Target, a cyclic-phosphate processing receiver domain-containing protein from Flavobacteriaceae (possibly just one domain of it): MKKLFLDDVRTIDMIYDKSMESEFDIVRTFDEFVAYINKNGLPNYISFDNDLGLGEDGKIAPDGLAAAKWLVYESGLDLKDLEFYVHSANPVAAEQIKGLLTNYIKHLKATE

Starting nanobody: QVQLQESGGGLVQAGGSLRLSCAASGRTLSDYFIGWFRQAPGKEREFVATVDWSTGTKVYADFVKGRFTLSRDNAKNMVYLQMNSLKPEDTAVYYCGAISASSTSLKSSSVDYWGQGTQVTVSS

Computed backbone of the complex, before any changes:
Amino acid sequence: MKKLFLDDVRTIDMIYDKSMESEFDIVRTFDEFVAYINKNGLPNYISFDNDLGLGEDGKIAPDGLAAAKWLVYESGLDLKDLEFYVHSANPVAAEQIKGLLTNYIKHLKATE
Amino acid sequence: QVQLQESGGGLVQAGGSLRLSCAASGRTLSDYFIGWFRQAPGKEREFVATVDWSTGTKVYADFVKGRFTLSRDNAKNMVYLQMNSLKPEDTAVYYCGAISASSTSLKSSSVDYWGQGTQVTVSS
């Protein structure tokens, strides 16, 4: 199963060595992220940006934190074995995404 | 300031196993991803596997998935790479590298601190 890369503009080789480009599928928006996972199941590895730009209405689009929240609160998926990286330059958002996923996964492993 | 020291390299027959060790020292290791990169002769250094020191989350390059296992020992400040089912194409110098957790990249060019490297040679 491919790794998943959530970023509205960047390419894999900006974040990972070029040799890893073929290892990823790319989604550009929150809606694409949800659709991808509903269709293909949970990837083993997700790389999150936070800022996903503006939506079609010109308002701020749902961001990487929204994607992480959807995984935890809405998806119904077992995240126990999910690995992830947050490649956002926004340190507050990066910590929020990392904290949410880490704490939830830790909880899942503790209740096995 | 992070210092990294690799060990465990050597000569092994194809199909064999080796365990590489990286001793990490310095302040704030929890602010780093630490892991392994390798460089075969005439090639660029390439990503193998890293672990977020603070969370334990890991990423592997696909070429080693199922054969190599990354682990850490937080009490001893050690990162390990268990290498099984070794192939001649795994022959390389293996480097331990540290990337800031604030980095937006896990590329070899984003590594802030390198170890000296340890040679792994897999004979056919």

The site spans the target's helical residues Asp13 to Ile15, Met20 and Lys98, strand residues Lys3, Tyr45 and Glu83 to Tyr85, and loop residues Tyr16, Asp17 and His87 to Ala89. The nanobody's CDR2 sits by target Phe84, CDR3 runs past Tyr85 and Ile15, and CDR1 and the framework add further contacts. Numbering is sequential along each chain, without any antibody scheme.

All structures and binding effects here are a model's predictions, and none has been measured. Each variant is compared with the reference, the best design so far, which is initially the starting nanobody.

## Variant 1: position 107

Changing lysine 107 to threonine makes predicted affinity much lower. In the reference, this CDR3 lysine lies against the target's Ile15 and Tyr16 and hydrogen bonds to the backbones of Asp13 and Ile15. The variant has no reliable pose, but threonine is probably too short to reach target Asp13.

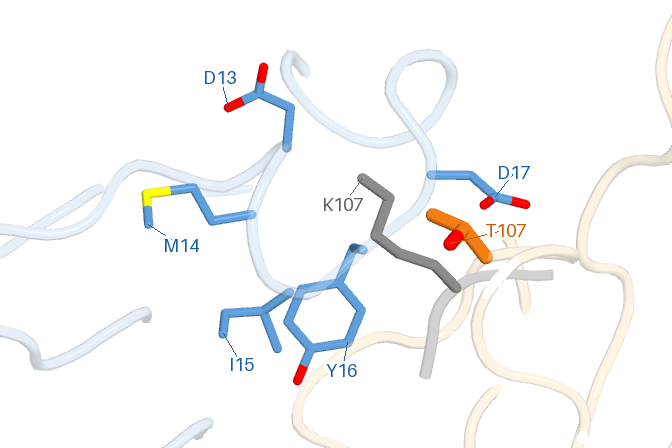
Lysine 107 (gray) to threonine (orange), overlaid on the reference pose, with target Asp13 to Asp17 in blue. Throughout, dashed lines are the polar contacts of just the one model drawn; the text goes by what most predictions agree on, which may be fewer bonds.

## Variant 2: positions 33 and 57

Phenylalanine 33 to leucine with threonine 57 to lysine gives a large predicted loss. Phe33 in CDR1 rests on the target's Tyr85, and Thr57 in CDR2 on its Phe84. The model cannot place the variant with confidence. A long, charged lysine may suit the aromatic neighbor poorly, though either substitution could be responsible.

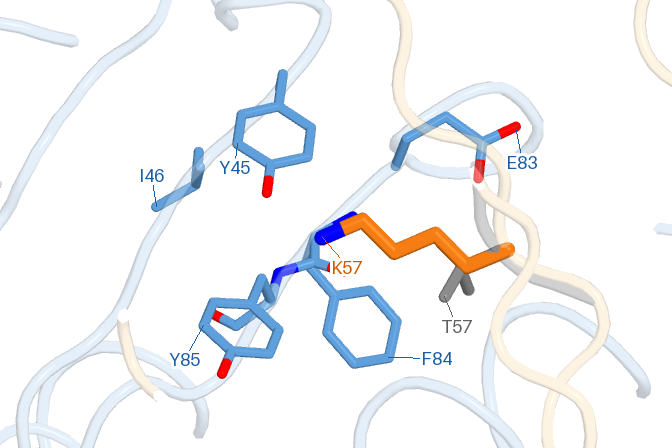
Threonine 57 to lysine, overlaid on the reference pose near target Glu83, Phe84 and Tyr85.

## Variant 3: positions 57 and 107

With threonine 57 to isoleucine and lysine 107 to methionine, the modelled grip loosens sharply. No dependable pose emerges. Methionine keeps much of lysine's length but lacks the amino group to bond with target Asp13, while isoleucine removes a hydroxyl beside target Phe84. Either missing polar group might matter.

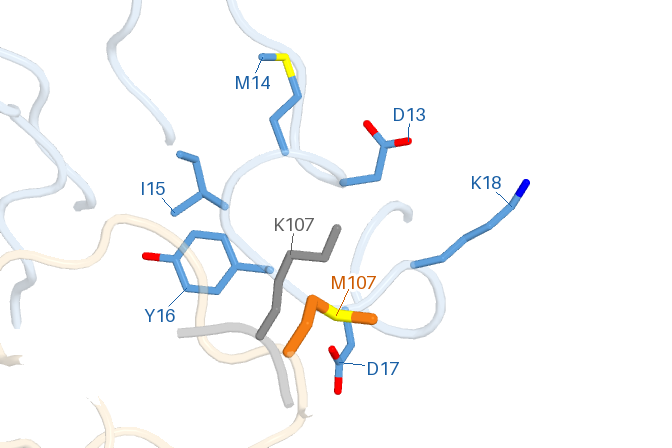
Lysine 107 to methionine, overlaid on the reference pose beside target Asp13 to Lys18.

## Variant 4: position 55

Predicted affinity is far lower for threonine 55 to glutamine. Thr55 in CDR2 nestles against Lys98 and Thr102 on a target helix. The new contacts are uncertain, but a longer, flexible amide plausibly fits this spot less well than a compact branched side chain.

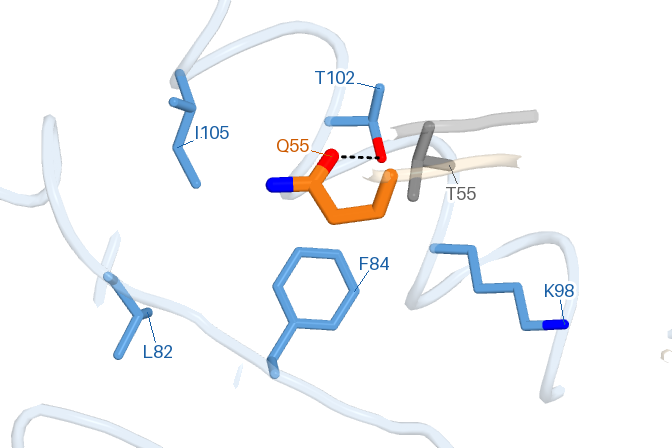
Threonine 55 to glutamine, near target Phe84, Lys98 and Thr102.

## Variant 5: position 106

Leucine 106 to glutamine brings a steep loss in computed affinity. Leu106 in CDR3 contacts the target's Tyr16 and Tyr85, while its backbone pairs with that of target Ile15. The variant finds no convincing pose, which suggests that the two rings need a hydrophobic partner.

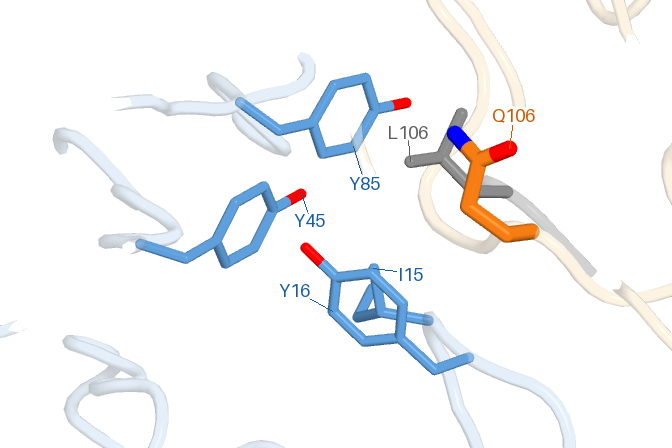
Leucine 106 to glutamine, overlaid on the reference pose among target Ile15, Tyr16, Tyr45 and Tyr85.

## Variant 6: position 104

The predicted grip of the threonine 104 to lysine variant loosens greatly. Thr104 in CDR3 sits against the target's His87 and Ala89. With lysine the placement is unreliable. Its length, or its positive charge near target Arg10, may be the problem.

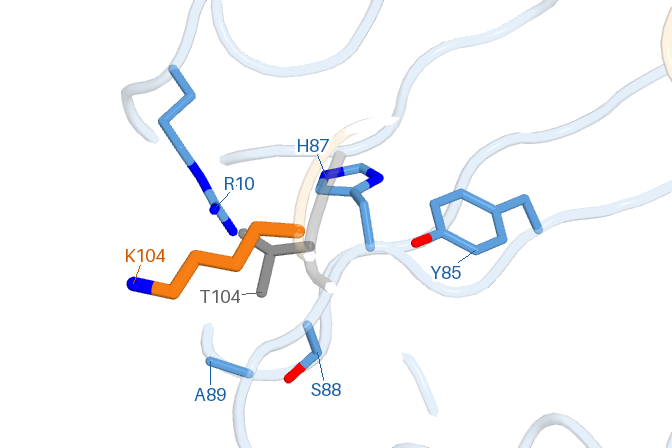
Threonine 104 to lysine, near target Arg10, His87, Ser88 and Ala89.

## Variant 7: positions 33 and 105

Phenylalanine 33 to methionine with serine 105 to valine has higher predicted affinity, and becomes the reference. Met33 keeps the contact with target Tyr85. Val105 still leans on target Ile15, but the hydrogen bonds that Ser105 made to Ile15 and Tyr85 disappear.

Elsewhere, nanobody Thr104 picks up target Ser88. The nanobody also gives up the Asp52 salt bridge to target Lys98, the Thr55 packing on target Thr102 and the Ser108 backbone bond to target Asp17. Better nonpolar fit may outweigh these losses, but the contacts do not clearly explain the gain, and neither substitution can be credited alone.

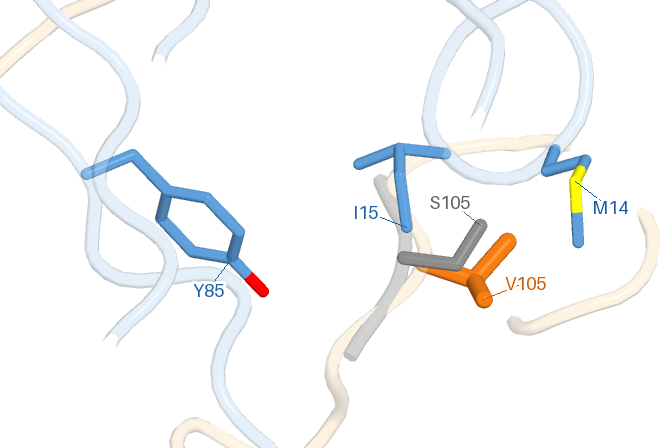
Serine 105 to valine, beside target Met14, Ile15 and Tyr85.

## Variant 8: positions 58 and 106

Lysine 58 to alanine with leucine 106 to glutamate produces a large predicted loss, and no trustworthy pose. Lys58 in CDR2 bonds to target Glu83 through its backbone, which alanine could in principle still do. Glu106 is the likelier culprit, since it brings a negative charge against the target's tyrosines and near its Asp17, but the pair is not separated.

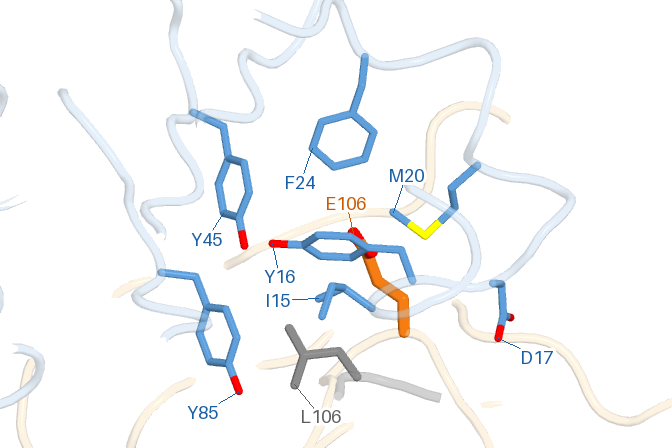
Leucine 106 to glutamate, overlaid on the reference pose near target Tyr16, Asp17 and Tyr85.

## Variant 9: position 56

With glycine 56 to proline, the modelled grip loosens. Gly56 in CDR2 only grazes target Glu83, and Pro56 just brushes target Thr102. Nanobody Thr104 even gains a backbone bond to target Tyr85, so the contacts do not account for the decline. Proline may restrict a turn that benefits from glycine's flexibility.

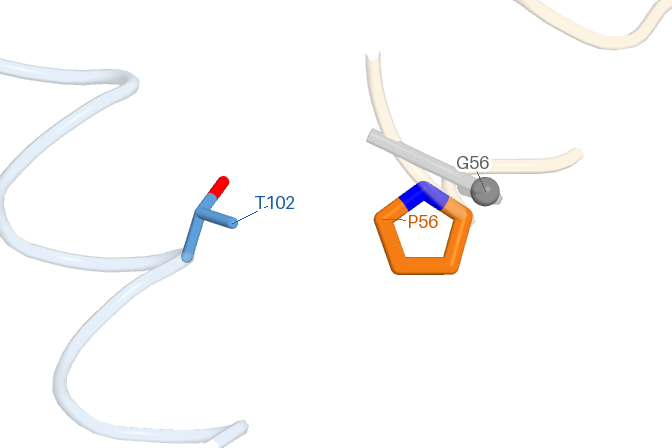
Glycine 56 to proline, near target Thr102.

## Variant 10: positions 105 and 107

Predicted affinity is much lower for valine 105 to threonine with lysine 107 to threonine, and the pose is unresolved. Thr105 keeps valine's shape but sets a hydroxyl by target Ile15. Thr107 replaces a lysine that now lies along target Ile15, Tyr16 and Asp17 and still bonds to Asp13. Given variant 1, that substitution alone could explain the drop.

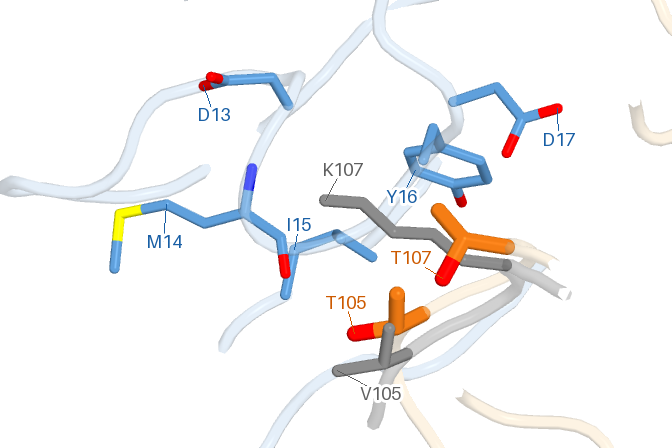
Valine 105 to threonine and lysine 107 to threonine, overlaid on the reference pose beside target Asp13 to Asp17.

## Variant 11: positions 55 and 57

Threonine 55 to serine with threonine 57 to phenylalanine leads to a heavy loss of computed affinity. Thr55 was only skimming target Thr102, and Ser55 makes no consistent contact. Phe57 still meets target Phe84, but lacks the hydrogen bond that Thr57 makes to that residue's backbone in the current reference.

Nanobody Lys58 also loses its bond to target Glu83, and Thr104 comes away from target Ser88 and Ala89. The bulky ring may be displacing the nanobody, though serine could contribute.

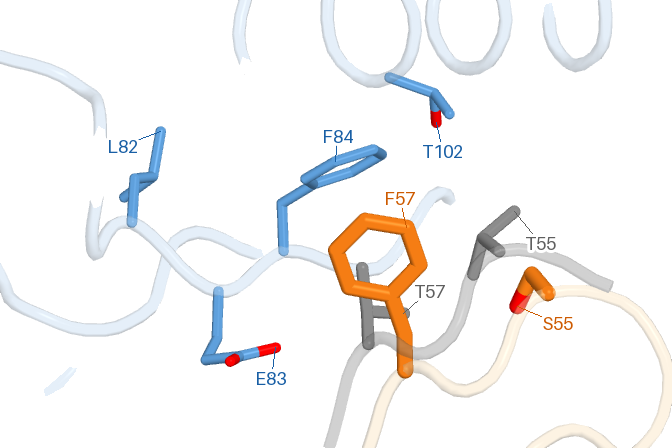
Threonine 55 to serine and threonine 57 to phenylalanine, near target Glu83, Phe84 and Thr102.

## Variant 12: positions 57 and 59

The predicted grip loosens drastically with threonine 57 to asparagine and valine 59 to lysine. The model settles on no pose. Asparagine can hydrogen bond, but perhaps not with threonine's geometry at target Phe84. Lys59 swaps a compact CDR2 contact on target Tyr45 for a positive charge near target Lys3. Either could be costly.

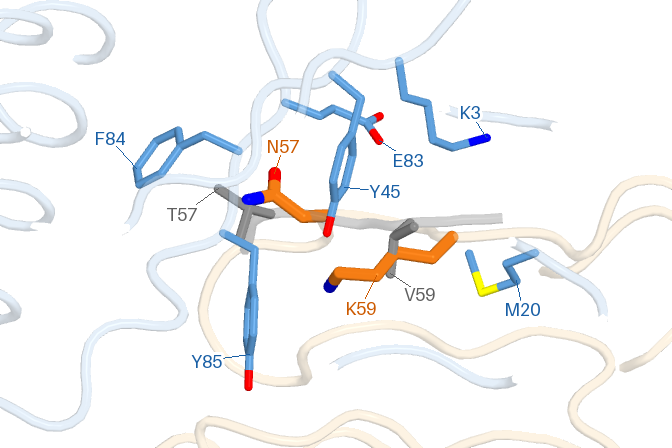
Threonine 57 to asparagine and valine 59 to lysine, near target Lys3, Tyr45 and Phe84.

## Variant 13: positions 58 and 107

Lysine 58 to threonine with lysine 107 to proline leaves predicted affinity far lower and the pose in doubt. Thr58 could in principle retain the backbone bond to target Glu83. Proline cannot reproduce lysine's reach to target Asp13 and may distort CDR3, so it is the stronger suspect.

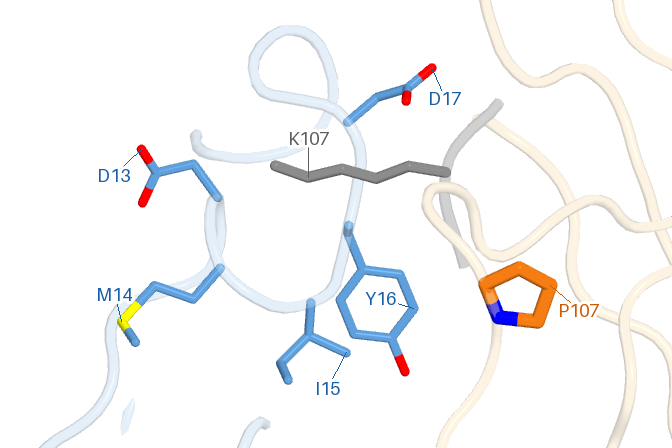
Lysine 107 to proline, overlaid on the reference pose beside target Asp13 to Asp17.

## Variant 14: position 55

Threonine 55 to isoleucine yields a predicted affinity gain, and joins Met33 and Val105 in the reference. Where threonine made only glancing contact with target Thr102, isoleucine packs against the target's Phe84 and Lys98. It keeps threonine's branching and adds nonpolar surface, which likely suits an aromatic ring and the hydrocarbon stem of a lysine. That also fits the poor showing of polar glutamine here.

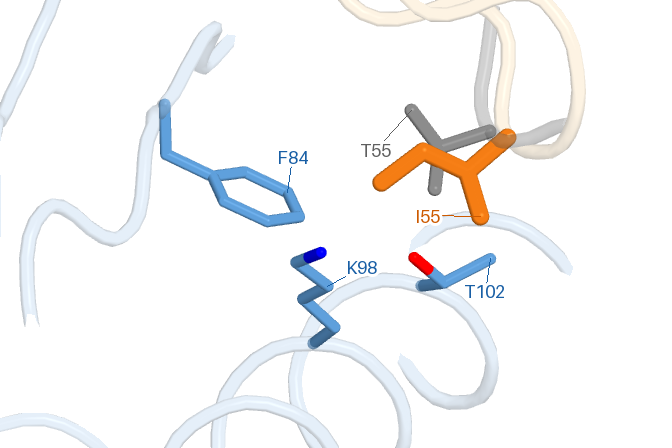
Threonine 55 to isoleucine, among target Phe84, Lys98 and Thr102.

## Variant 15: position 107

With lysine 107 to tyrosine, the modelled grip loosens severely. Tyrosine still covers target Ile15, Tyr16 and Asp17, but loses both the packing and the hydrogen bond at Asp13. Nanobody framework residue Phe47 also drops its backbone bond to target Asp17, and Thr104 leaves target Ser88. Bulk apparently cannot stand in for lysine's flexible, charged tip.

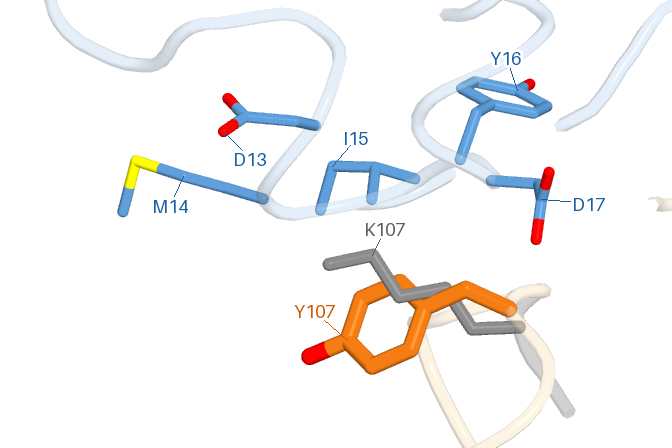
Lysine 107 to tyrosine, beside target Asp13 to Asp17.

## Variant 16: position 107

Lysine 107 to threonine, now on the Ile55 reference, again has much lower predicted affinity. There is no credible pose. The substitutions carried forward since variant 1 do not seem to compensate for losing the long side chain that bonds to target Asp13.

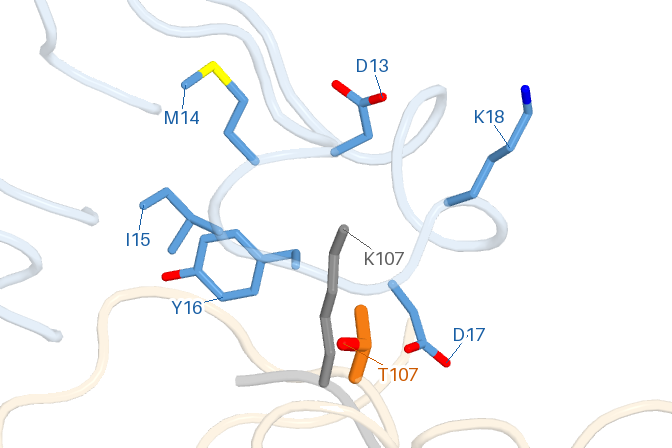
Lysine 107 to threonine, overlaid on the reference pose beside target Asp13 to Lys18.

## Variant 17: positions 103 and 106

Serine 103 to glycine with leucine 106 to glycine causes a large predicted loss, with no stable placement. Ser103 bonds to target Tyr85 through its backbone, which glycine retains. However, Gly106 offers nothing to the target's Tyr16 and Tyr85 rings, and two glycines probably make CDR3 harder to hold in shape.

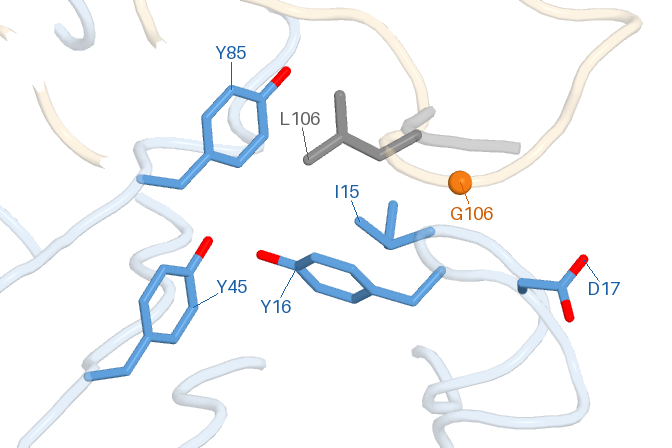
Leucine 106 to glycine, near target Ile15, Tyr16, Tyr45 and Tyr85.

## Variant 18: positions 104 and 105

With threonine 104 to isoleucine and valine 105 to serine, the predicted grip neither tightens nor loosens appreciably, so the reference stays. Ile104 keeps the contacts with target His87, Ser88 and Ala89 and adds Ile15. Ser105 stays against target Ile15 and recovers a hydrogen bond to its backbone. Nanobody Ile55 gains target Thr102, while Lys107 loses target Asp17. The substitutions may each be neutral, or may offset one another.

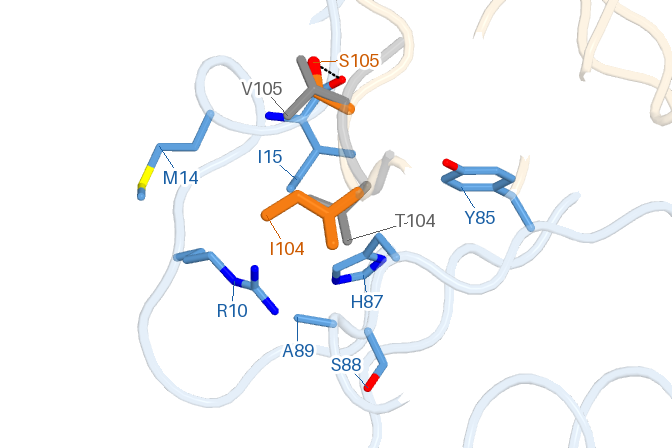
Threonine 104 to isoleucine and valine 105 to serine, near target Ile15 and His87 to Ala89.

## What the predictions favor

The best design overall is variant 14: QVQLQESGGGLVQAGGSLRLSCAASGRTLSDYMIGWFRQAPGKEREFVATVDWSIGTKVYADFVKGRFTLSRDNAKNMVYLQMNSLKPEDTAVYYCGAISASSTVLKSSSVDYWGQGTQVTVSS

It carries Met33, Ile55 and Val105. Its predicted binding is far better than that of the starting nanobody, and the modelled interface is moderately confident.

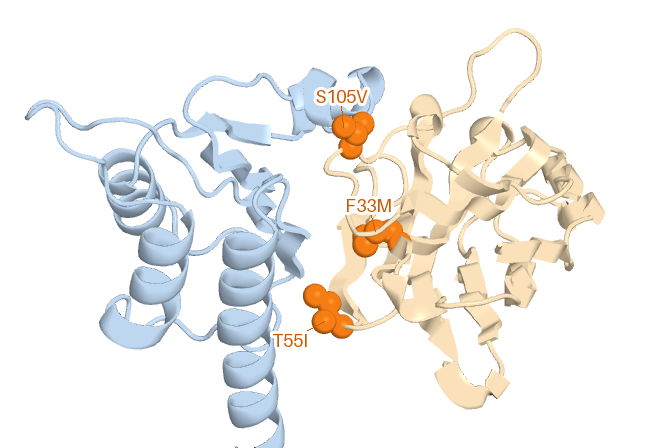
The whole final complex, with the target pale blue, the nanobody pale orange and the substituted side chains as orange spheres.

In CDR3, the predictions favor lysine at 107 to reach the backbone of target Asp13, and leucine at 106 against target Tyr16 and Tyr85. Position 104 appears to accept an uncharged branched residue, and 105 a small one beside target Ile15. In CDR1, methionine at 33 is favored against target Tyr85, though it is tested only together with Val105.

In CDR2, the model prefers isoleucine at 55 against target Phe84 and Lys98, and glycine over proline at 56. Threonine at 57, valine at 59 and lysine at 58 look worth keeping, although they change only in double variants. Framework residues Phe47, Tyr60 and Asp62 hold the target's Asp17, Met20, Lys3 and Glu23, but are never varied.

The substitutions to avoid, by these predictions, are shortening or uncharging Lys107, putting polar residues or glycine at 106, and placing long polar or charged side chains at 55 or 104.